Shaping a nanobody against a DUF4286 family protein

A methionine on a helix of the target, a DUF4286 family protein from an Alphaproteobacteria bacterium, offers its flexible, nonpolar side chain to a phenylalanine and a tryptophan of a 118-residue nanobody. All structures and binding effects described here are computed predictions, not measurements.

Target sequence: MYVKVVQFTSTSKMQKDMLGAYLQNIWFPQLIELGALSCRYVSLDGTKSMMINMFPDEAIGDSVKVGREEQRNELVQQHKFTVFKGYSEYFLEK

Starting binder: QVQLQESGGGLVQAGGSLRLSCAGSGRTDDISAYAWFRQAPGKEREFVSSIHIKIGAPVYRDSVKGRFTIARDNAANAVYLQMNSLKPEDTAVYYCAAADNPTGADYWGQGTQVTVSS

In silico complex, binder last:
């Protein structure tokens, strides 16, 4: 499975809370519809957060675009982000 | 600066409805989004709903989706939260908030109490 992790630092606590709700209610449902296997949001200390999205392969994971261009443009104004990606090699699940 | 005034809170029985209003004044031209948050006693303030000013794409907390509706009246420079099928767990102080994109500044109203009795 191909994994993309996006780490966010928001400009305020309000912006972090709005981001989490937007991801859960808009971004994640669209990612699942476009082929994601799972989506998770993690609230970290302060104004930091991350999302962890899993895909069948890199081709699907790197080709998906979510939401309107206007909303994506606003996200980069209010949130600093860093993307990590790679294949899941080892795991155990309950 | 932006000033926010909430109104419409009160006491209501479970299953009932309330409509909260938030009037914005001052320099509102740079506001990109309005939001509603709530805080119950002894709990952290939590997100309820938001609406982007230009796009108009509302977002809801899962627990209120289908029951609450956020709407904006551009002419009145106001934001509303229609709350239907109210439950006792919706009891909280409800805060209007506004986000200013260029500066990243957050603006908050004073809060309005919503109490839902069984």
């Amino acid at each position: 499975m191909y994994v993309k992790v996006v780490q966010f630092t928001s400009t305020s606590k309000m912006q972090k809370d709005m981001l989490g709700a937007y991801l859960q209610n808009i971004w994640f449902p669209q990612l699942i519809e476009l082929g994601a296997l799972s989506c998770r949001y993690v609230s970290l200390d302060g104004t930091k957060s991350m999302m962890i999205n899993m895909f069948p392969d890199e081709a699907i994971g790197d080709s998906v675009k979510v939401g309107r261009e206007e909303q994506r443009n606003e996200l980069v104004q209010q949130h600093k982000f860093t993307v990590f990606k790679g294949y899941s090699e080892y795991f155990l699940e309950k | 600066q932006v000033q926010l005034q909430e109104s419409g809170g009160g006491l209501v029985q479970a299953g009932g409805s309330l409509r909260l209003s938030c009037a914005g004044s001052g320099r509102t031209d740079d506001i990109s989004a309005y939001a509603w948050f709530r805080q119950a006693p002894g709990k952290e303030r939590e997100f309820v709903s938001s609406i982007h000013i230009k796009i108009g794409a509302p977002v809801y907390r899962d627990s209120v989706k289908g029951r609450f509706t956020i709407a904006r009246d551009n002419a009145a420079n106001a934001v509303y939260l229609q709350m239907n099928s109210l439950k006792p767990e919706d009891t909280a102080v409800y805060y209007c908030a506004a986000a200013d994109n260029p500066t990243g500044a957050d603006y908050w109203g004073q809060g309005t109490q919503v109490t839902v009795s069984s």

Numbering is sequential along each chain and follows no antibody scheme. That methionine, target Met14, initially meets binder Phe37, Trp108 and Asp106, while binder Phe47 covers target Met18 and Ala21. The binder's three loops, CDR1 to CDR3, also reach a polar stretch of the target from Arg68 to Gln78. Each trial changes the baseline, meaning the best binder so far.

Trial 1. Ile55→Asp gives essentially no predicted change from the baseline. In CDR2, isoleucine rests against target Arg68, Glu70 and Gln71, whereas aspartate keeps only Gln71 and hydrogen-bonds to it. Binder His52 also loses its packing against target Glu74, so the new bond may merely offset lost contact.

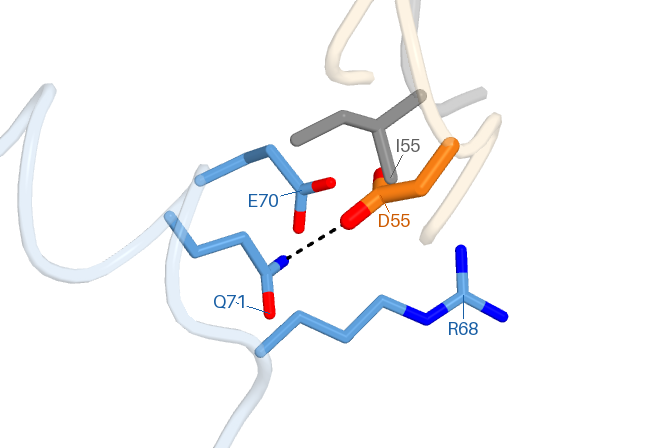
Ile55→Asp with target Arg68, Glu70 and Gln71, showing the old side chain in gray, the new in orange and target residues in blue. Only one of the repeated predictions is pictured each time, with dashes for its possible hydrogen bonds; some don't hold up in repeat predictions, and the text doesn't count them.

Trial 2. When Ser32→Arg + Asp106→Gly is modelled, the complex is greatly destabilized. Ser32 in CDR1 hydrogen-bonds to target Glu74, while Asp106 in CDR3 bonds to target Ser12 and lies against Met14. The variant cannot be placed reliably, and either loss could be responsible.

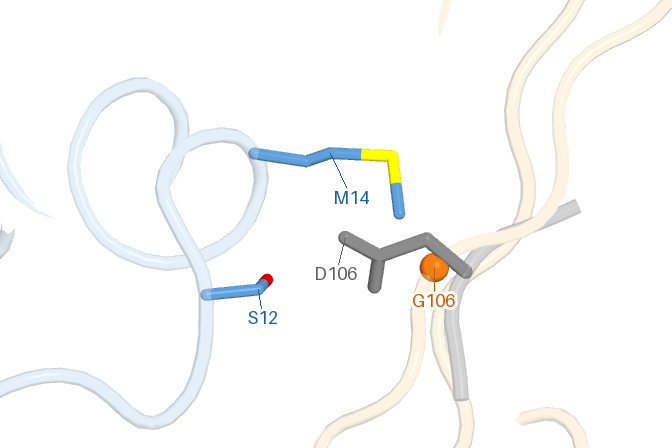
Asp106→Gly with target Ser12 and Met14.

Trial 3. In predicted binding, Ala33→Val + Ser50→Ala is a step backward. These CDR1 and CDR2 positions both go from grazing target Met18 to packing against it. Nonpolar groups ordinarily suit methionine, so the contacts do not explain the decline.

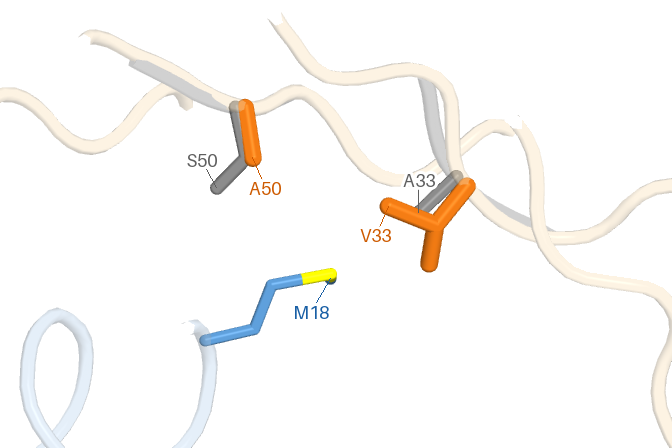
Ala33→Val + Ser50→Ala with target Met18.

Trial 4. When Ile55→Asp + Ala99→Tyr is introduced, predicted binding declines. Ala99 in CDR3 only brushes target Met14 and Gln15, and the variant's placement is uncertain. Since Ile55→Asp alone is neutral, suspicion falls on the tyrosine, whose ring may not fit.

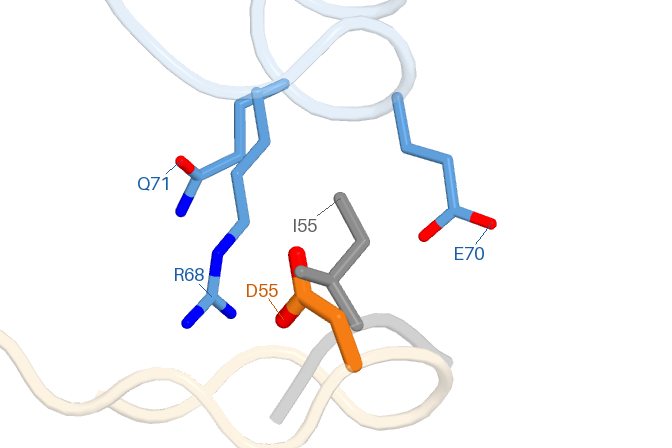
Ile55→Asp with target Arg68, Glu70 and Gln71.

Trial 5. Ser50→Arg + Ala97→Val severely compromises predicted affinity. Ser50 lightly touches target Met18, as Ala97 in CDR3 does target Met14. Larger side chains may crowd these methionines, although no dependable model of the complex confirms it.

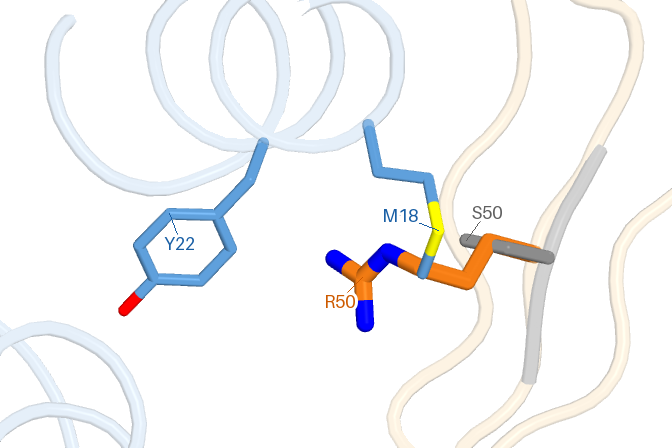
Ser50→Arg, laid onto the earlier design's pose, with target Met18 and Tyr22.

Trial 6. The modelled grip of the Ile55→Leu variant neither tightens nor loosens appreciably. Leucine retains packing against target Gln71 but gives up Arg68 and Glu70, suggesting that those contacts contribute little.

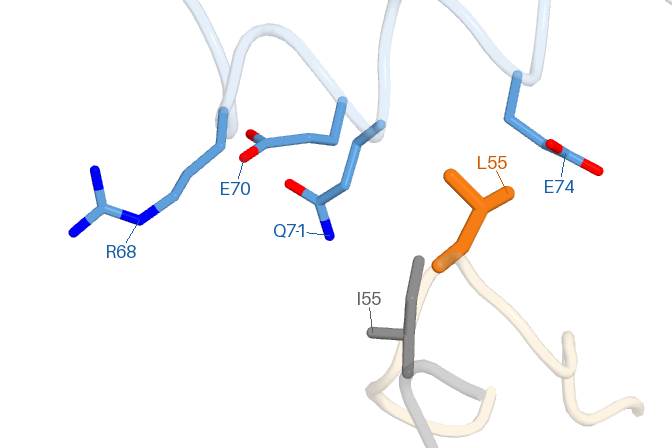
Ile55→Leu with target Arg68, Glu70, Gln71 and Glu74.

Trial 7. Ala98→Pro + Asp106→His is a predicted regression from the baseline. Ala98 in CDR3 skims target Met14, and Asp106 bonds to target Ser12. Proline may distort the loop, or histidine may fail to replace the carboxylate's bond, but the new geometry is unresolved.

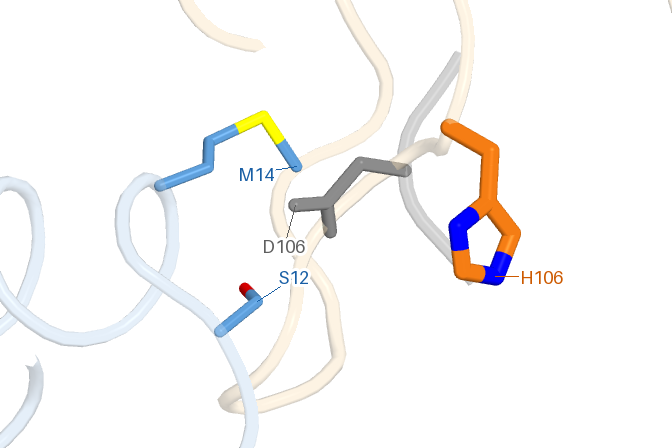
Asp106→His, laid onto the earlier design's pose, with target Ser12 and Met14.

Trial 8. When Ile55→Val + Gly104→Glu is modelled, the complex is strongly destabilized. Gly104 in CDR3 lies just within reach of target Thr11, Ser12 and Gln78, and no trustworthy arrangement emerges for the variant. Position 55 tolerates other residues, making the charged glutamate the likelier cause, though neither change is tested alone.

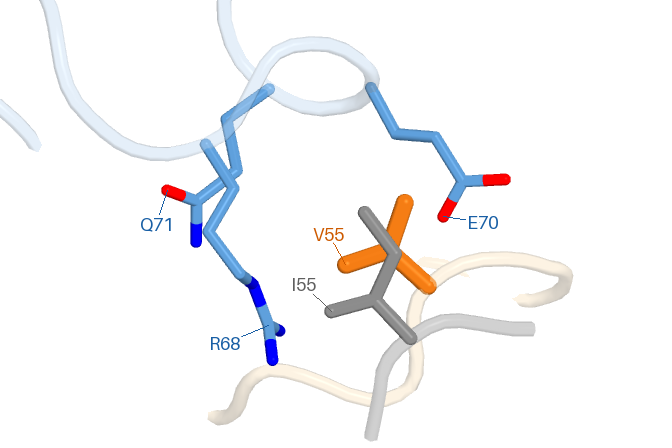
Ile55→Val with target Arg68, Glu70 and Gln71.

Trial 9. In computed binding, Ile55→Ser + Asn101→Ser is neither a gain nor a loss. Ser55 scarcely reaches target Arg68 and Gln71. In CDR3, Ser101 loses packing against target Glu74 and the side-chain bond to Gln78, but keeps a bond to Gln77 and its backbone bond to Gln78. These, with new packing of binder Val59 against target Ile26, may suffice. The starting design remains the baseline.

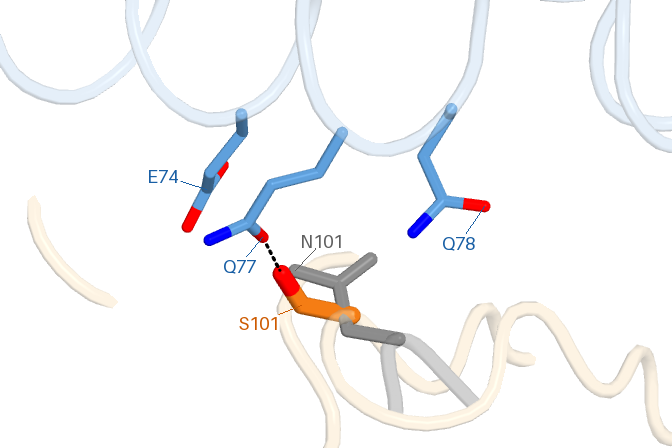
Asn101→Ser with target Glu74, Gln77 and Gln78.

Trial 10. When Ser32→Tyr + Gly104→Thr is introduced, predicted binding improves. Tyr32 trades serine's bond to target Glu74 for one to Gln15, and lies against Glu74 and Gln78. Thr104 packs against target Thr11, which glycine hardly reaches. The added surface plausibly outweighs the lost backbone bond from binder Asn101 to target Gln78. Both changes are carried forward.

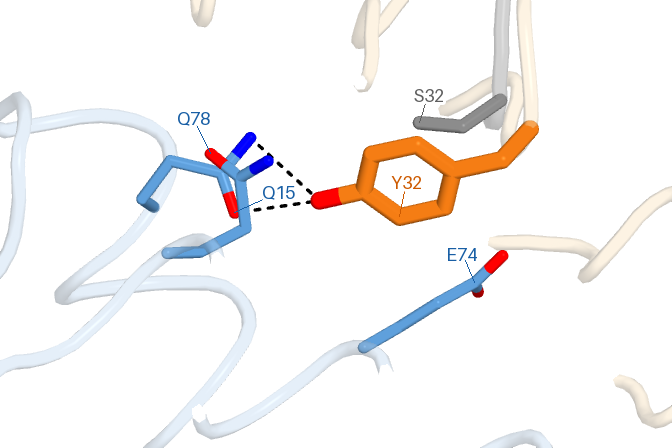
Ser32→Tyr with target Gln15, Glu74 and Gln78.

Trial 11. His52→Tyr + Thr104→His boosts predicted affinity. In CDR2, His52 only grazes target Gln71 and Glu74, whereas tyrosine finds an aromatic partner in target Tyr22. His104 keeps target Thr11, adds packing against Gln78, and bonds to the backbone of Gln77 and, through its own backbone, to Gln15. Binder Ala35 and Phe37 also settle against target Met18, and binder Lys54 against target Glu74. The changes share the credit, and both enter the baseline.

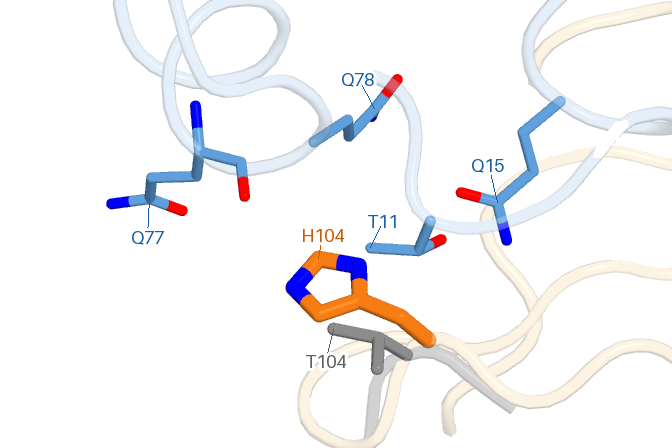
Thr104→His with target Thr11, Gln15, Gln77 and Gln78.

Trial 12. The modelled grip of the Ala35→Glu + Tyr52→Phe variant loosens sharply. Ala35 in CDR1 sits against target Met18, and Tyr52 against target Tyr22. Burying a charge beside methionine is probably costly, but without a credible structure the missing tyrosine hydroxyl cannot be excluded.

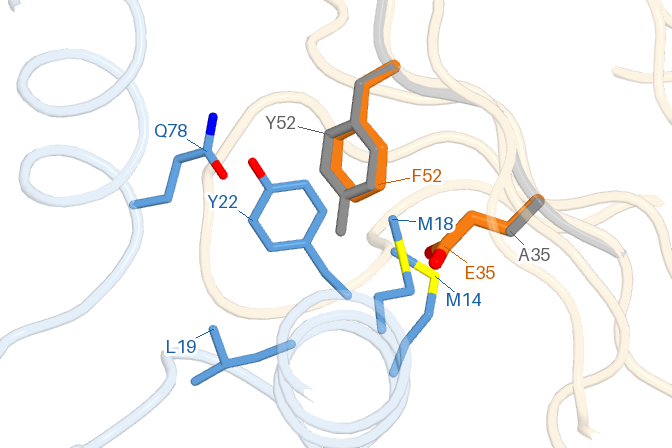
Ala35→Glu + Tyr52→Phe, laid onto the earlier design's pose, with target Met14, Met18, Leu19, Tyr22 and Gln78.

Trial 13. Tyr52→Ser + Ala105→Leu is a large predicted regression. Serine lacks the ring that meets target Tyr22, while leucine adds bulk where CDR3 brushes target Gln15. Either could matter, and the new contacts are uncertain.

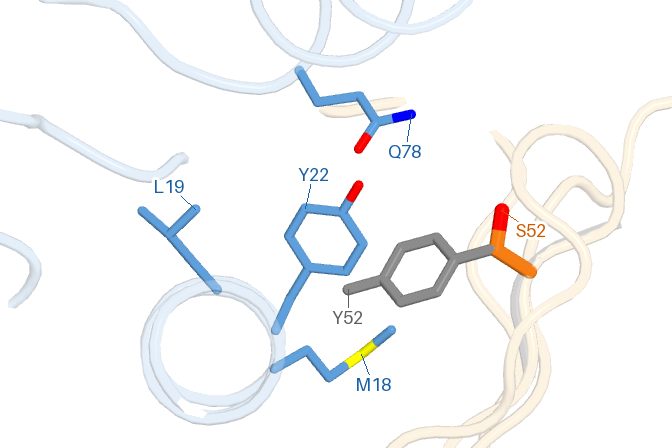
Tyr52→Ser, laid onto the earlier design's pose, with target Met18, Leu19, Tyr22 and Gln78.

Trial 14. When Ile55→Val + Ala98→Lys is modelled, the complex is severely destabilized. Ile55 now rests against target Tyr22 and Gln71, so shortening it may carry a cost, while lysine brings length and charge near target Met14. The variant has no reliable placement to distinguish these explanations.

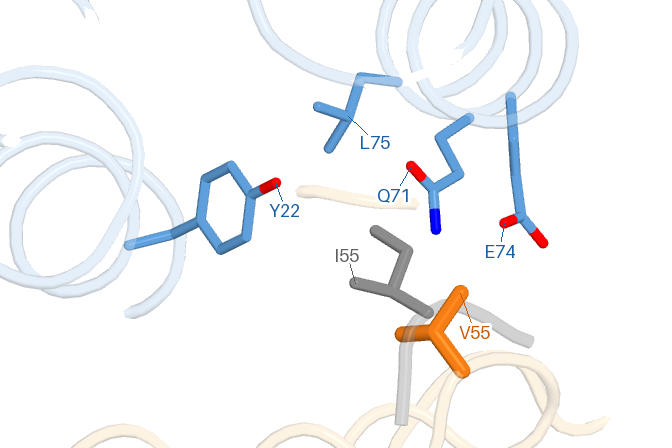
Ile55→Val, laid onto the earlier design's pose, with target Tyr22, Gln71, Glu74 and Leu75.

Trial 15. In predicted binding, Tyr32→Gln + Tyr52→Gly is a long step backward. The changes remove the rings lying against target Gln78 and Tyr22, respectively, and leave no convincing complex. Lost aromatic packing is a plausible cause, though neither position is isolated.

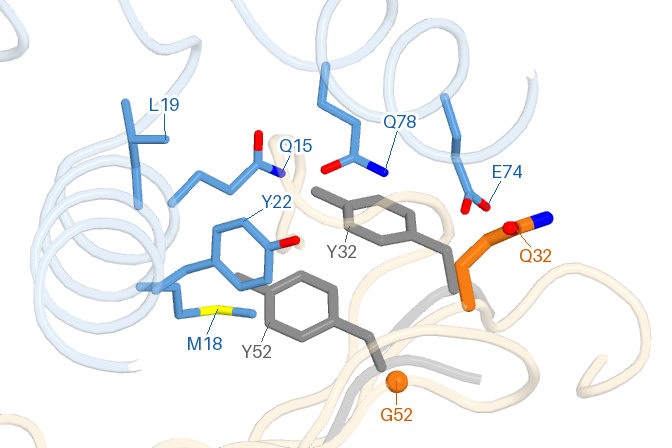
Tyr32→Gln + Tyr52→Gly, laid onto the earlier design's pose, with target Gln15, Met18, Leu19, Tyr22, Glu74 and Gln78.

Trial 16. When Ala33→Pro is introduced, predicted binding improves. Alanine grazes target Met18, and proline adds only a light touch on Glu74, so its rigid ring may act through loop shape. Binder Tyr52 shifts from target Tyr22 to Glu74, and the backbones of binder Ile53 and Lys54 gain bonds to target Glu74 and Gln71, respectively. Binder Tyr32 loses its packing against target Gln78, and binder His104 its backbone bond to target Gln15. Proline joins the baseline.

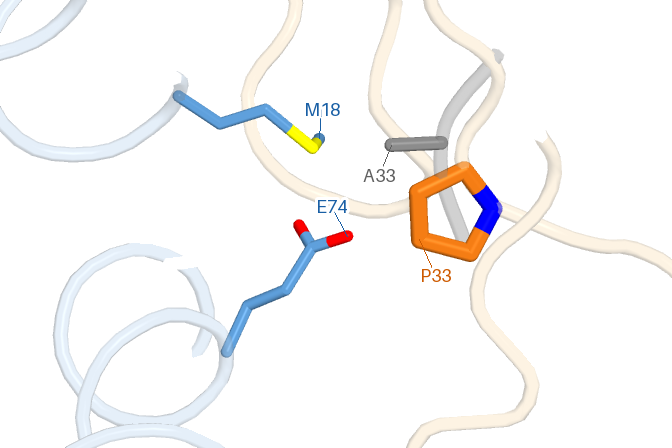
Ala33→Pro with target Met18 and Glu74.

Trial 17. Ala35→Leu greatly compromises predicted affinity. Like alanine, leucine contacts target Met18, but the binder docks differently, suggesting that the earlier arrangement has no room for it.

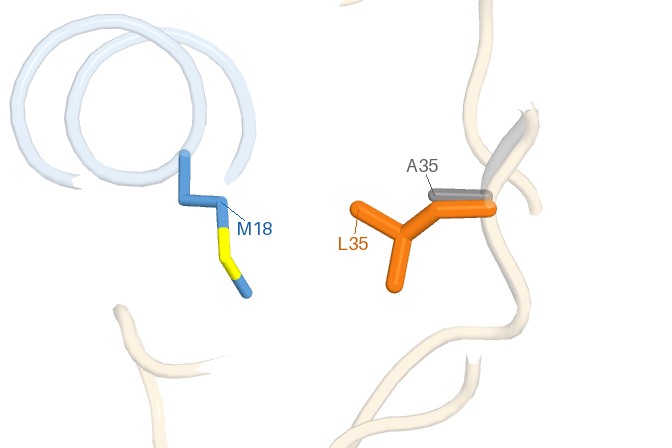
Ala35→Leu with target Met18, the old binder laid onto the new pose.

The best design overall comes from trial 16, carries Ser32→Tyr + Ala33→Pro + His52→Tyr + Gly104→His, and is predicted to bind far better than the start, with a confidently modelled interface.

Final binder: QVQLQESGGGLVQAGGSLRLSCAGSGRTDDIYPYAWFRQAPGKEREFVSSIYIKIGAPVYRDSVKGRFTIARDNAANAVYLQMNSLKPEDTAVYYCAAADNPTHADYWGQGTQVTVSS

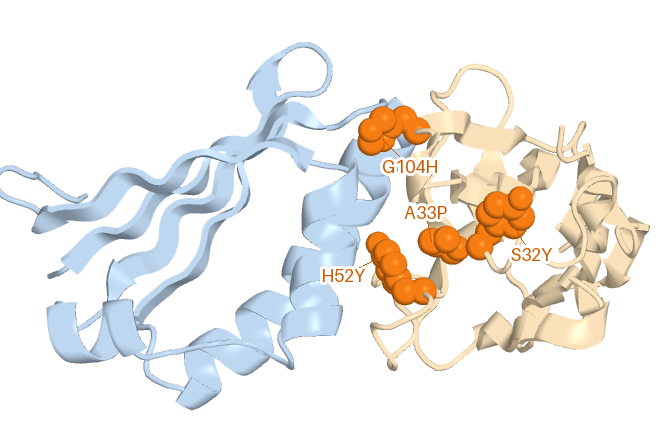
The whole final complex, with the target pale blue, the binder pale orange and side chains that differ from the start as orange spheres.

Against this target, the predictions favor a close, largely nonpolar cover for its Met14 and Met18, supplied by binder Phe37, Phe47, Trp108 and a small Ala35. Around that cover, binder Asp106 bonds to target Ser12, binder Asn101 to target Gln15 and Gln78, and binder Tyr60 and Lys65 to target Asn25, while the CDR2 backbone engages target Gln71 and Glu74. The favored loops have proline at 33 and rings with polar groups at 32, 52 and 104, although the evidence for those rings comes from paired changes. Positions 55 and 101 tolerate some variation in the starting design. The predictions disfavor bulk at 35 and, less certainly, charge there, larger residues at 50 and 97 to 99, and the loss of Asp106 or Tyr52.